Engineer: The target is a HepT family RNase toxin of a type VII toxin-antitoxin system, from an unclassified Luteococcus.

Target sequence: MSPRSLSPQVVLQKLTQMAKLLDALDDIGPVDRQRLDADPILRLALERVVTQLVDLAIDVNMHVVTSAGHGSVVPADGKESFAAAARVGLLDEPLASQLSLSVGLRNVVVHDYLALDEQLFLTGVHLAREQYRDYVRQVSTWIQRA

Starting minibinder: MTKLEKAVKSFNDKKKEVREIIGSLKTPEEAYEEYDELLALDNVALLRAAAAGDKEKAEEILEEGVKVLEKLAKKKEELKKAQQ

Structure prediction before any mutation:
Amino acid sequence: MSPRSLSPQVVLQKLTQMAKLLDALDDIGPVDRQRLDADPILRLALERVVTQLVDLAIDVNMHVVTSAGHGSVVPADGKESFAAAARVGLLDEPLASQLSLSVGLRNVVVHDYLALDEQLFLTGVHLAREQYRDYVRQVSTWIQRA
Amino acid sequence: MTKLEKAVKSFNDKKKEVREIIGSLKTPEEAYEEYDELLALDNVALLRAAAAGDKEKAEEILEEGVKVLEKLAKKKEELKKAQQ
């Protein structure tokens, strides 16, 4: 009989930070193209918030997947971590598929600030807000049942 | 580059450095504790400072984050050496 190596405290700490980031996104009010163009610090801060949301979720995915699995398949990257999260039941498959796309956005933001279209970025921020709220909900439910 | 752009780049570079060190560690605890240590930047405060137009506060927050990551890099590098 093998005890689980999962740390619920680690998962809950990361979910708490994700919730604080999501709350801050809600609290600053609507961000449209005009506001984004008028405030270059806001653009950079939003990039950091989205990056942190994605990185936190990948960290949670990796923690859970390596704790729940028998060690033969470690996700190769952040996108595969979401697919693995769905396979172990951490997330439903539709959400995992949607969130794996945000890894692509995060990678563009981290590596090529000047190439990213402003409207595409803003659309990504709006989608991430809803999708990562659902992530927190699904993972919270999962950890309570684990 | 502007002062703010330099601050963002410095933070991102140090974060990548720390993540690379953590990725070379051999134990699951070390690999999965990086949120508490790597993400010491208060992004909530950064976003709120940016929304308020307080560039000096945003720069201060980013510079403090770099200092935290420098300390984490040193701590994790010592752990890596101890494993060798």
């Amino acid at each position: 009989m093998s005890p689980r190596s999962l740390s619920p405290q680690v998962v809950l700490q990361k979910l708490t930070q994700m919730a604080k980031l999501l709350d801050a996104l809600d609290d600053i009010g609507p961000v449209d193209r005009q506001r984004l163009d008028a405030d270059p610090i806001l653009r950079l801060a939003l990039e950091r918030v989205v990056t942190q949301l994605v990185d936190l979720a990948i960290d949670v995915n990796m923690h859970v997947v390596t704790s729940a699995g028998h060690g033969s398949v470690v996700p190769a990257d952040g996108k595969e971590s979401f697919a693995a999260a769905a396979r172990v039941g951490l997330l439903d498959e539709p959400l995992a598929s949607q969130l794996s796309l945000s890894v692509g956005l995060r990678n563009v933001v981290v590596h090529d600030y000047l190439a990213l279209d402003e409207q595409l970025f803003l659309t990504g921020v709006h989608l991430a807000r809803e999708q990562y709220r659902d992530y927190v909900r699904q993972v919270s439910t999962w950890i309570q049942r684990a | 580059m502007t002062k703010l752009e330099k601050a963002v780049k410095s933070f991102n570079d140090k974060k990548k450095e720390v993540r690379e060190i953590i990725g070379s560690l051999k134990t699951p605890e070390e690999a999965y504790e990086e949120y508490d240590e790597l993400l010491a930047l208060d992004n909530v405060a950064l976003l709120r400072a940016a929304a308020a137009g307080d560039k000096e506060k945003a720069e201060e927050i980013l510079e403090e984050g770099v200092k935290v990551l420098e300390k984490l890099a040193k701590k994790k590098e010592e752990l890596k050496k101890a494993q060798q």

Every structure and outcome here is computed, and none is measured.

Classify N12D as predicted to enhance affinity, reduce it or leave it unchanged.

Analyst: Affinity-enhancing, in the prediction. In the binder's first helix, N12 only grazes target Y113, whereas D12 forms a salt bridge with target R48, a plausible source of the gain. The pose also shifts, and the backbone of binder L38 gains a hydrogen bond to target Q52. This becomes the current lead.

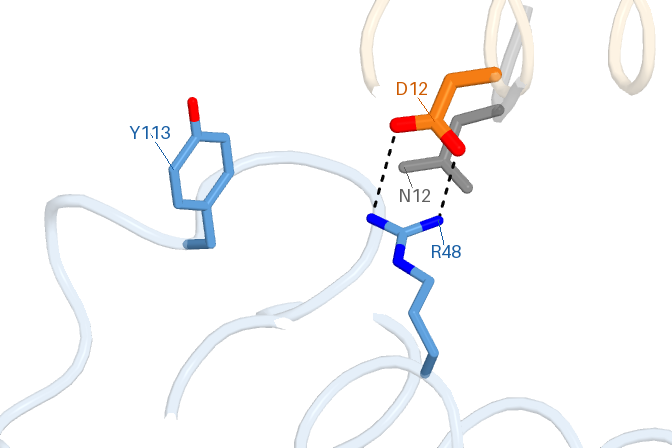
N12D near target R48 and Y113, with the old side chain gray, the new one orange and target residues blue. Here and below, any dashes link polar atoms that lie close in one sampled model; the text goes by what most predictions agree on, which may be fewer bonds.

Engineer: Where does D12S land relative to the current lead?

Analyst: Below it in predicted affinity. Serine has no charge to pair with target R48 and finds no steady partner. Binder K15 also loses its salt bridge with target D55 and sits near the like-charged target R48. D12 stays.

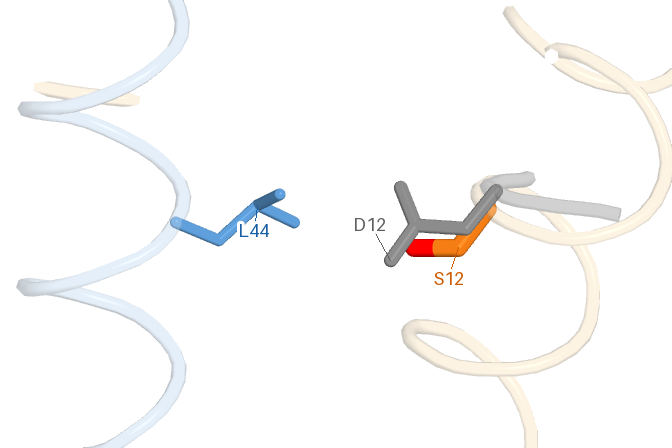
D12S with target L44, the old binder laid onto the new pose.

Engineer: Describe the change in predicted affinity from A50L.

Analyst: It falls sharply. A50, in the binder's second helix, rests against target I41. With leucine there is no reliable bound arrangement, which suggests too little room for a larger side chain.

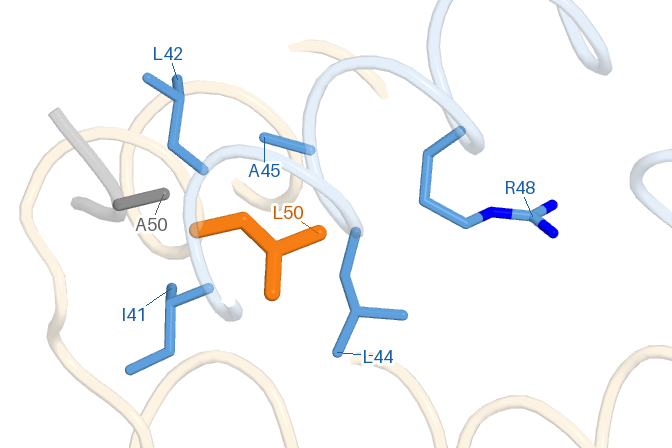
A50L with target I41, L42, L44, A45 and R48.

Engineer: Does Y32N/K55R reduce predicted binding?

Analyst: Yes, it does. Y32, in the binder's second helix, lies against target M62 and H63, while the smaller asparagine only brushes target V10. In the third helix, position 55 contacts target I41 as either lysine or arginine. Lost aromatic packing may be the cause, but the substitutions are not separated.

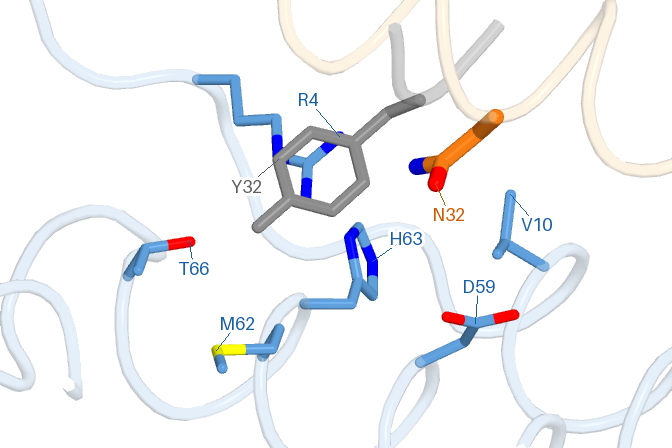
Y32N with target R4, V10, D59, M62, H63 and T66.

Engineer: Is V44M predicted to be a stronger or weaker binder than the current lead?

Analyst: Much weaker. V44, in the binder's second helix, nestles against target K20 and L21. Methionine is also hydrophobic, yet gives no dependable pose, perhaps because its longer chain fits poorly where compact valine sits.

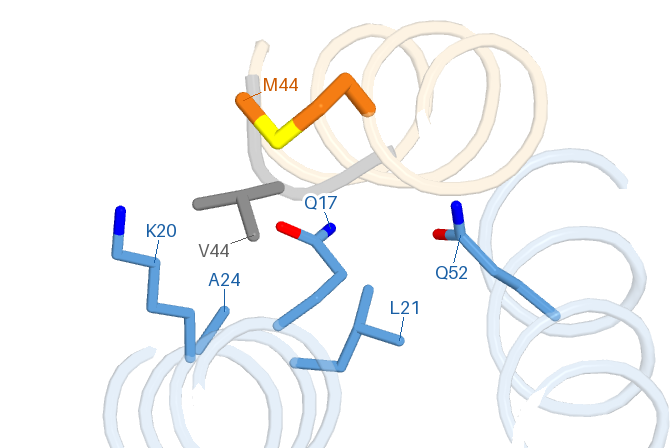
V44M laid onto the earlier design's pose, with target Q17, K20, L21, A24 and Q52.

Engineer: How would you classify the predicted effect of A50W/A58F?

Analyst: Strongly affinity-reducing. Binder A50 sits against target I41, and A58, in the third helix, just reaches the same residue. With two aromatic side chains in their place, no convincing complex emerges. Crowding is likely, though this candidate cannot show which is responsible.

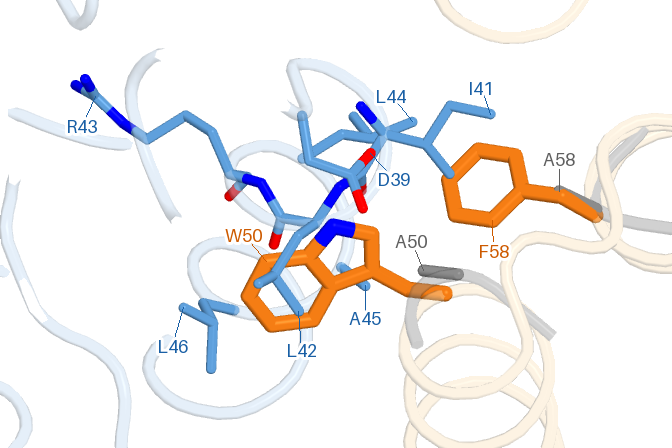
A50W/A58F laid onto the earlier design's pose, with target D39, I41, L42, R43, L44, A45 and L46.

Engineer: Where does L38F fall against the current lead?

Analyst: Below it, as modelled. In the binder's second helix, phenylalanine keeps leucine's backbone hydrogen bond to target Q52 and its packing against target D55 and D59, and adds target L56. However, binder L41 loses its packing on target R48, and binder N43 on target Q52. The ring may gain locally at its neighbors' expense.

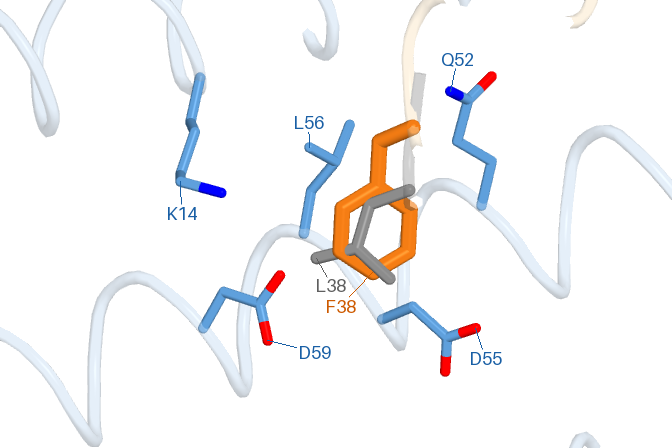
L38F with target K14, Q52, D55, L56 and D59.

Engineer: What happens to predicted affinity with A50W alone?

Analyst: It drops steeply. Alanine's fit against target I41 gives way to no trustworthy pose. Tryptophan therefore does the damage without help from A58F, presumably through its bulk.

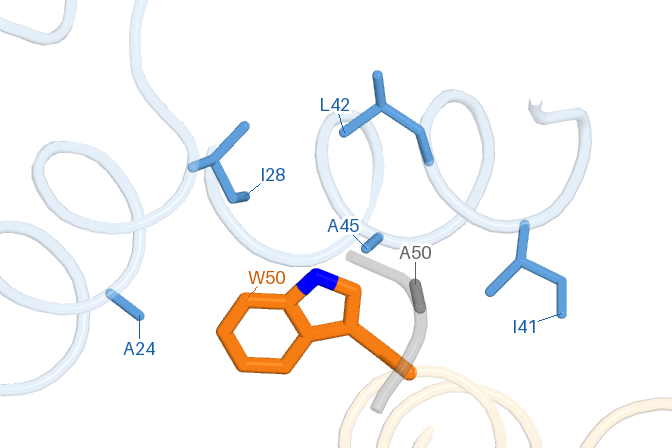
A50W with target A24, I28, I41, L42 and A45.

Engineer: Does V8A reduce predicted binding?

Analyst: No, it increases it. V8, in the binder's first helix, packs against target L44, while alanine only skims target L44 and R48. Some packing elsewhere also disappears, so the contacts do not explain the gain, though alanine generally suits helices better than valine. The current lead now carries V8A/N12D.

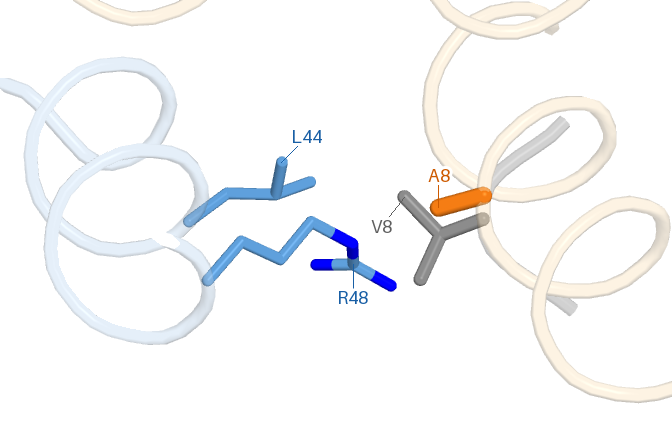
V8A with target L44 and R48.

Engineer: Is D36S/L38N expected to bind more strongly or more weakly?

Analyst: Far more weakly. Position 36, in the binder's second helix, has no stable partner before or after. Asparagine at 38 gives up leucine's packing against target D55, L56 and D59 and its backbone hydrogen bond to target Q52, retaining only glancing contact. That loss is the likelier cause, although D36S may contribute.

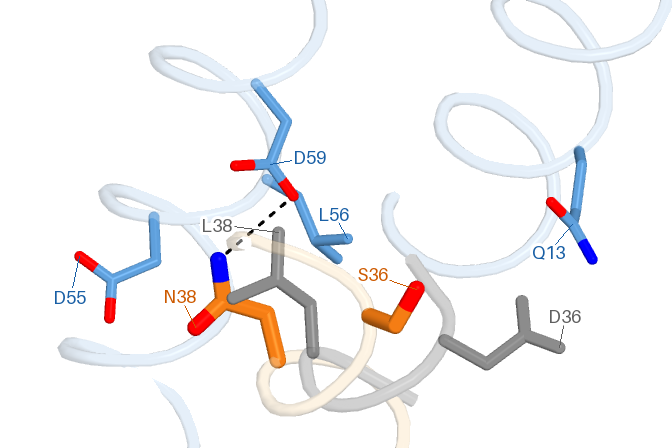
D36S/L38N with target Q13, D55, L56 and D59.

Engineer: Classify D12Y/L39A by its predicted effect on affinity.

Analyst: Strongly affinity-reducing. Tyrosine packs against target R48 and V110 and hydrogen-bonds to the latter's backbone, but forfeits the salt bridge. In the binder's second helix, alanine gives up L39's packing on target Q13 and Q17. The pose moves, and binder K15 loses its pairing with target D55. Either substitution could be responsible.

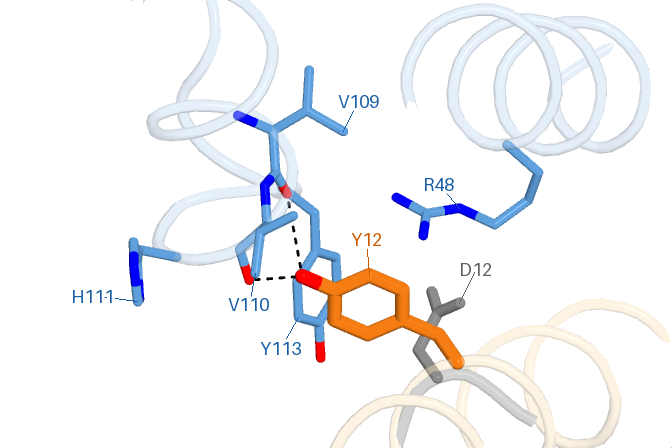
D12Y with target R48, V109, V110, H111 and Y113, the old binder laid onto the new pose.

Engineer: Where does A50R land relative to the current lead?

Analyst: Far below it in the prediction, with no credible pose. Arginine brings length and charge to where alanine meets the hydrophobic target I41. Since leucine and tryptophan also fare badly, size seems the shared problem.

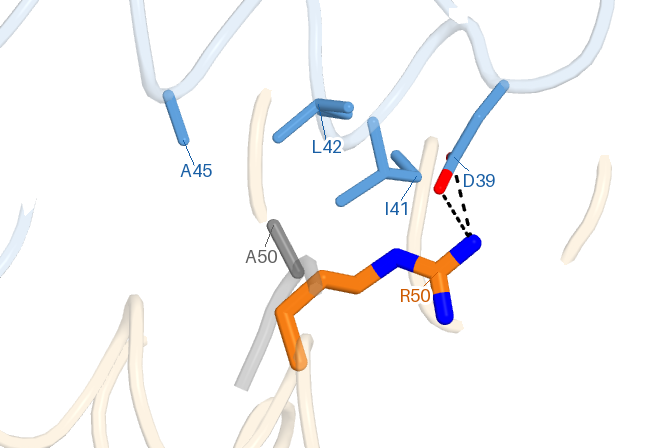
A50R with target D39, I41, L42 and A45.

Engineer: Describe the change in predicted affinity from R19K/L38S.

Analyst: It falls. In the binder's first helix, R19 lies near the like-charged target R106, while lysine has no regular contact. Serine at 38 touches target Q17 in place of leucine's contacts with target Q52, D55, L56 and D59. Any relief from repulsion, and a new salt bridge from binder E37 to target R48, apparently fail to compensate.

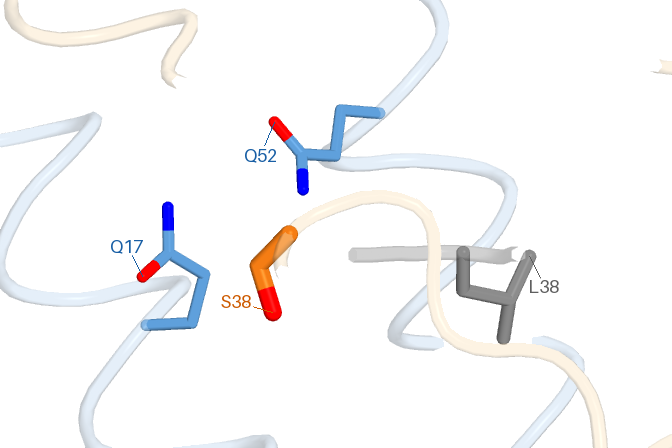
L38S with target Q17 and Q52, the old binder laid onto the new pose.

Engineer: Does V44T reduce predicted binding?

Analyst: Yes, greatly. Threonine still meets target K20 and L21 and adds A24, but the pose shifts and binder L38 loses its hold on target Q52, L56 and D59. Threonine resembles valine with a hydroxyl replacing a methyl. Taken with V44M, this suggests the site wants something both compact and nonpolar.

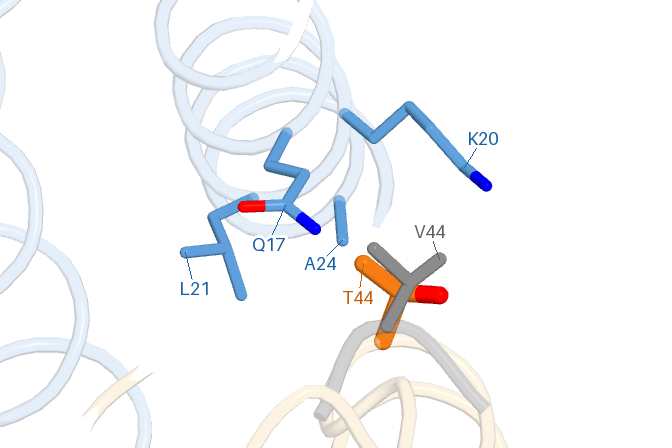
V44T with target Q17, K20, L21 and A24.

Engineer: Is N43Y/L47Y a stronger or weaker binder in the prediction?

Analyst: Much weaker. In the binder's second helix, N43 hydrogen-bonds to target Q52 and packs against target R48. L47 fills a hydrophobic patch formed by target A24, L25, I28, A45, L46 and V49. The two tyrosines yield no reliable complex, probably by overfilling this area, though their effects cannot be told apart.

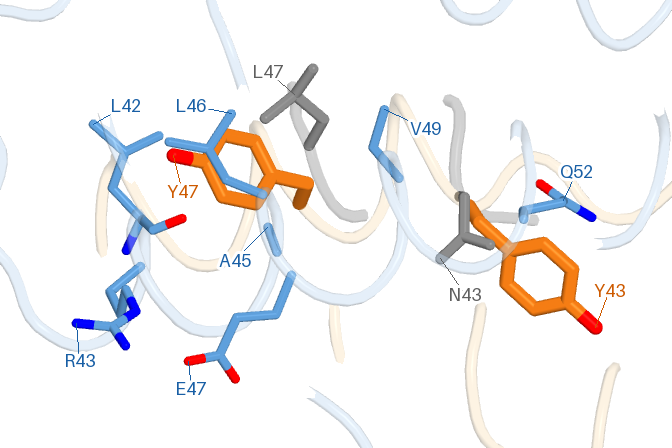
N43Y/L47Y laid onto the earlier design's pose, with target L42, R43, A45, L46, E47, V49 and Q52.

Engineer: How would you classify A40L/E60K for predicted affinity?

Analyst: Strongly affinity-enhancing. A40, in the binder's second helix, has no steady partner, but leucine packs against target Q17, K20 and L21, and its backbone hydrogen-bonds to target Q52. Position 60, in the third helix, has no lasting contact either way.

The pose shifts, so binder R19 pairs with target D59, while the salt bridges from binder D12 and K15 disappear, as does binder L38's hydrogen bond. Leucine filling unused space is a reasonable explanation, but the charge reversal at 60 may also matter. Both substitutions join the current lead.

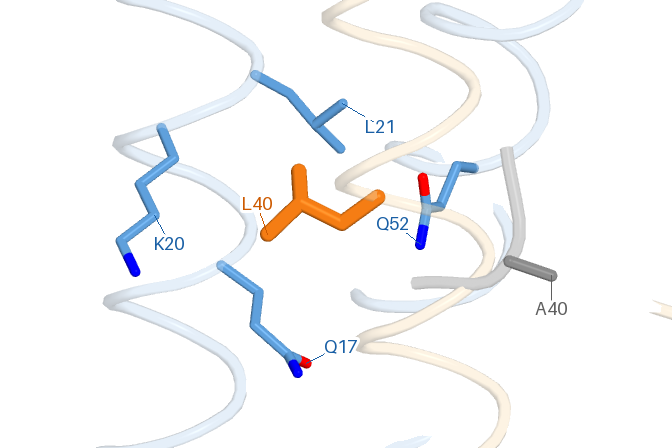
A40L with target Q17, K20, L21 and Q52, the old binder laid onto the new pose.

Engineer: Where does D12N land against that lead?

Analyst: Far below it in predicted affinity. Here binder D12 only grazes target V110, and asparagine packs against target Y113. Yet the pose moves, breaking binder R19's salt bridge with target D59 and binder E33's hydrogen bond to target Q13. Aspartate's direct contacts do not explain its advantage, but its charge may help orient the binder.

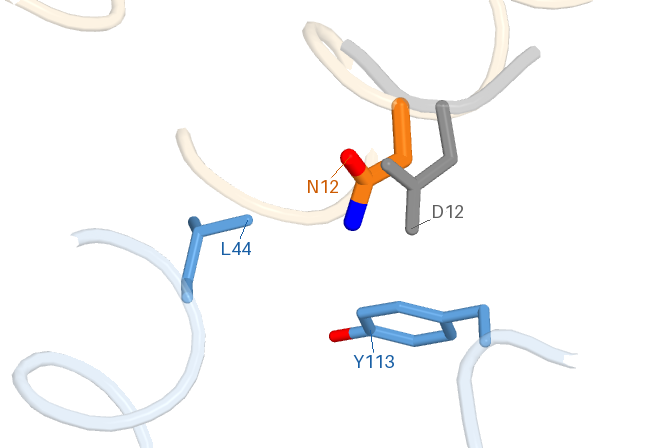
D12N with target L44 and Y113, the old binder laid onto the new pose.

Engineer: What does L40F do to predicted affinity?

Analyst: It falls. Leucine's contacts with target Q17, K20, L21 and Q52 vanish, and phenylalanine finds no steady replacement. In the shifted pose, binder D12 regains its salt bridge with target R48, but binder R19 loses its own with target D59. The rigid ring probably fits this site less well. L40 stays.

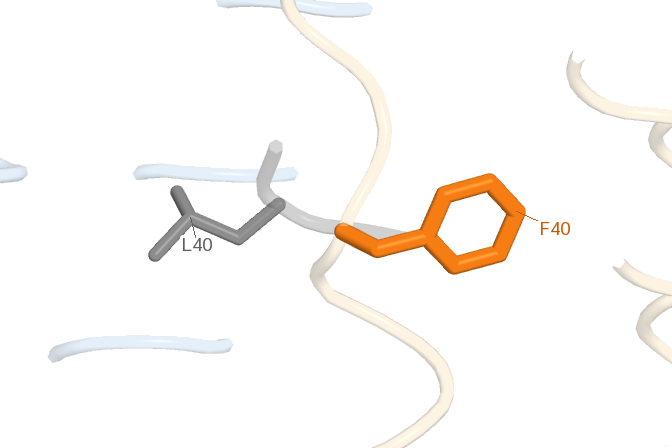
L40F, the old binder laid onto the new pose, with no target residue close enough to be drawn.

Engineer: Which design comes out best overall?

Analyst: The one carrying V8A/N12D/A40L/E60K. It is predicted to bind far better than the starting design, with a confidently modelled interface.

Final sequence: MTKLEKAAKSFDDKKKEVREIIGSLKTPEEAYEEYDELLLLDNVALLRAAAAGDKEKAEKILEEGVKVLEKLAKKKEELKKAQQ

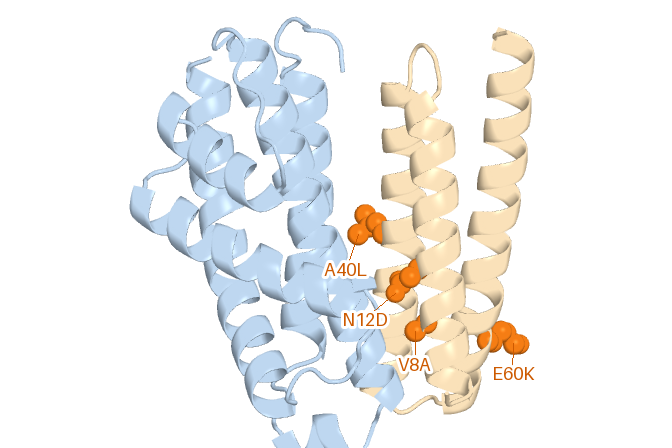
The whole final complex, with the target pale blue, the binder pale orange and side chains that differ from the start as orange spheres.

Engineer: What does this target want from a binder?

Analyst: The predictions favor a closely fitted, largely nonpolar face on the binder's second helix. Binder L47 occupies the patch around target L25, I28 and V49, and binder L40 lies against target Q17, K20 and L21. Position 44 does best with compact, nonpolar valine, and position 50 with alanine beside target I41 and L42.

Polar contacts surround this core, though most are not tested individually. Binder N43 hydrogen-bonds to target Q52, and binder R19, E29, D36, D42 and R48 form salt bridges with target D59, R4, K14, R48 and D27, respectively. In the binder's first helix, the predictions prefer alanine at 8 and aspartate at 12, even when that aspartate has no salt bridge.

They disfavor larger side chains at binder position 50, methionine or threonine at 44, phenylalanine at 40, and tyrosines at 43 and 47 together. Every candidate that replaces binder L38 also fares worse, although those comparisons come from an earlier pose. Extra local contact is not enough when it costs interactions elsewhere.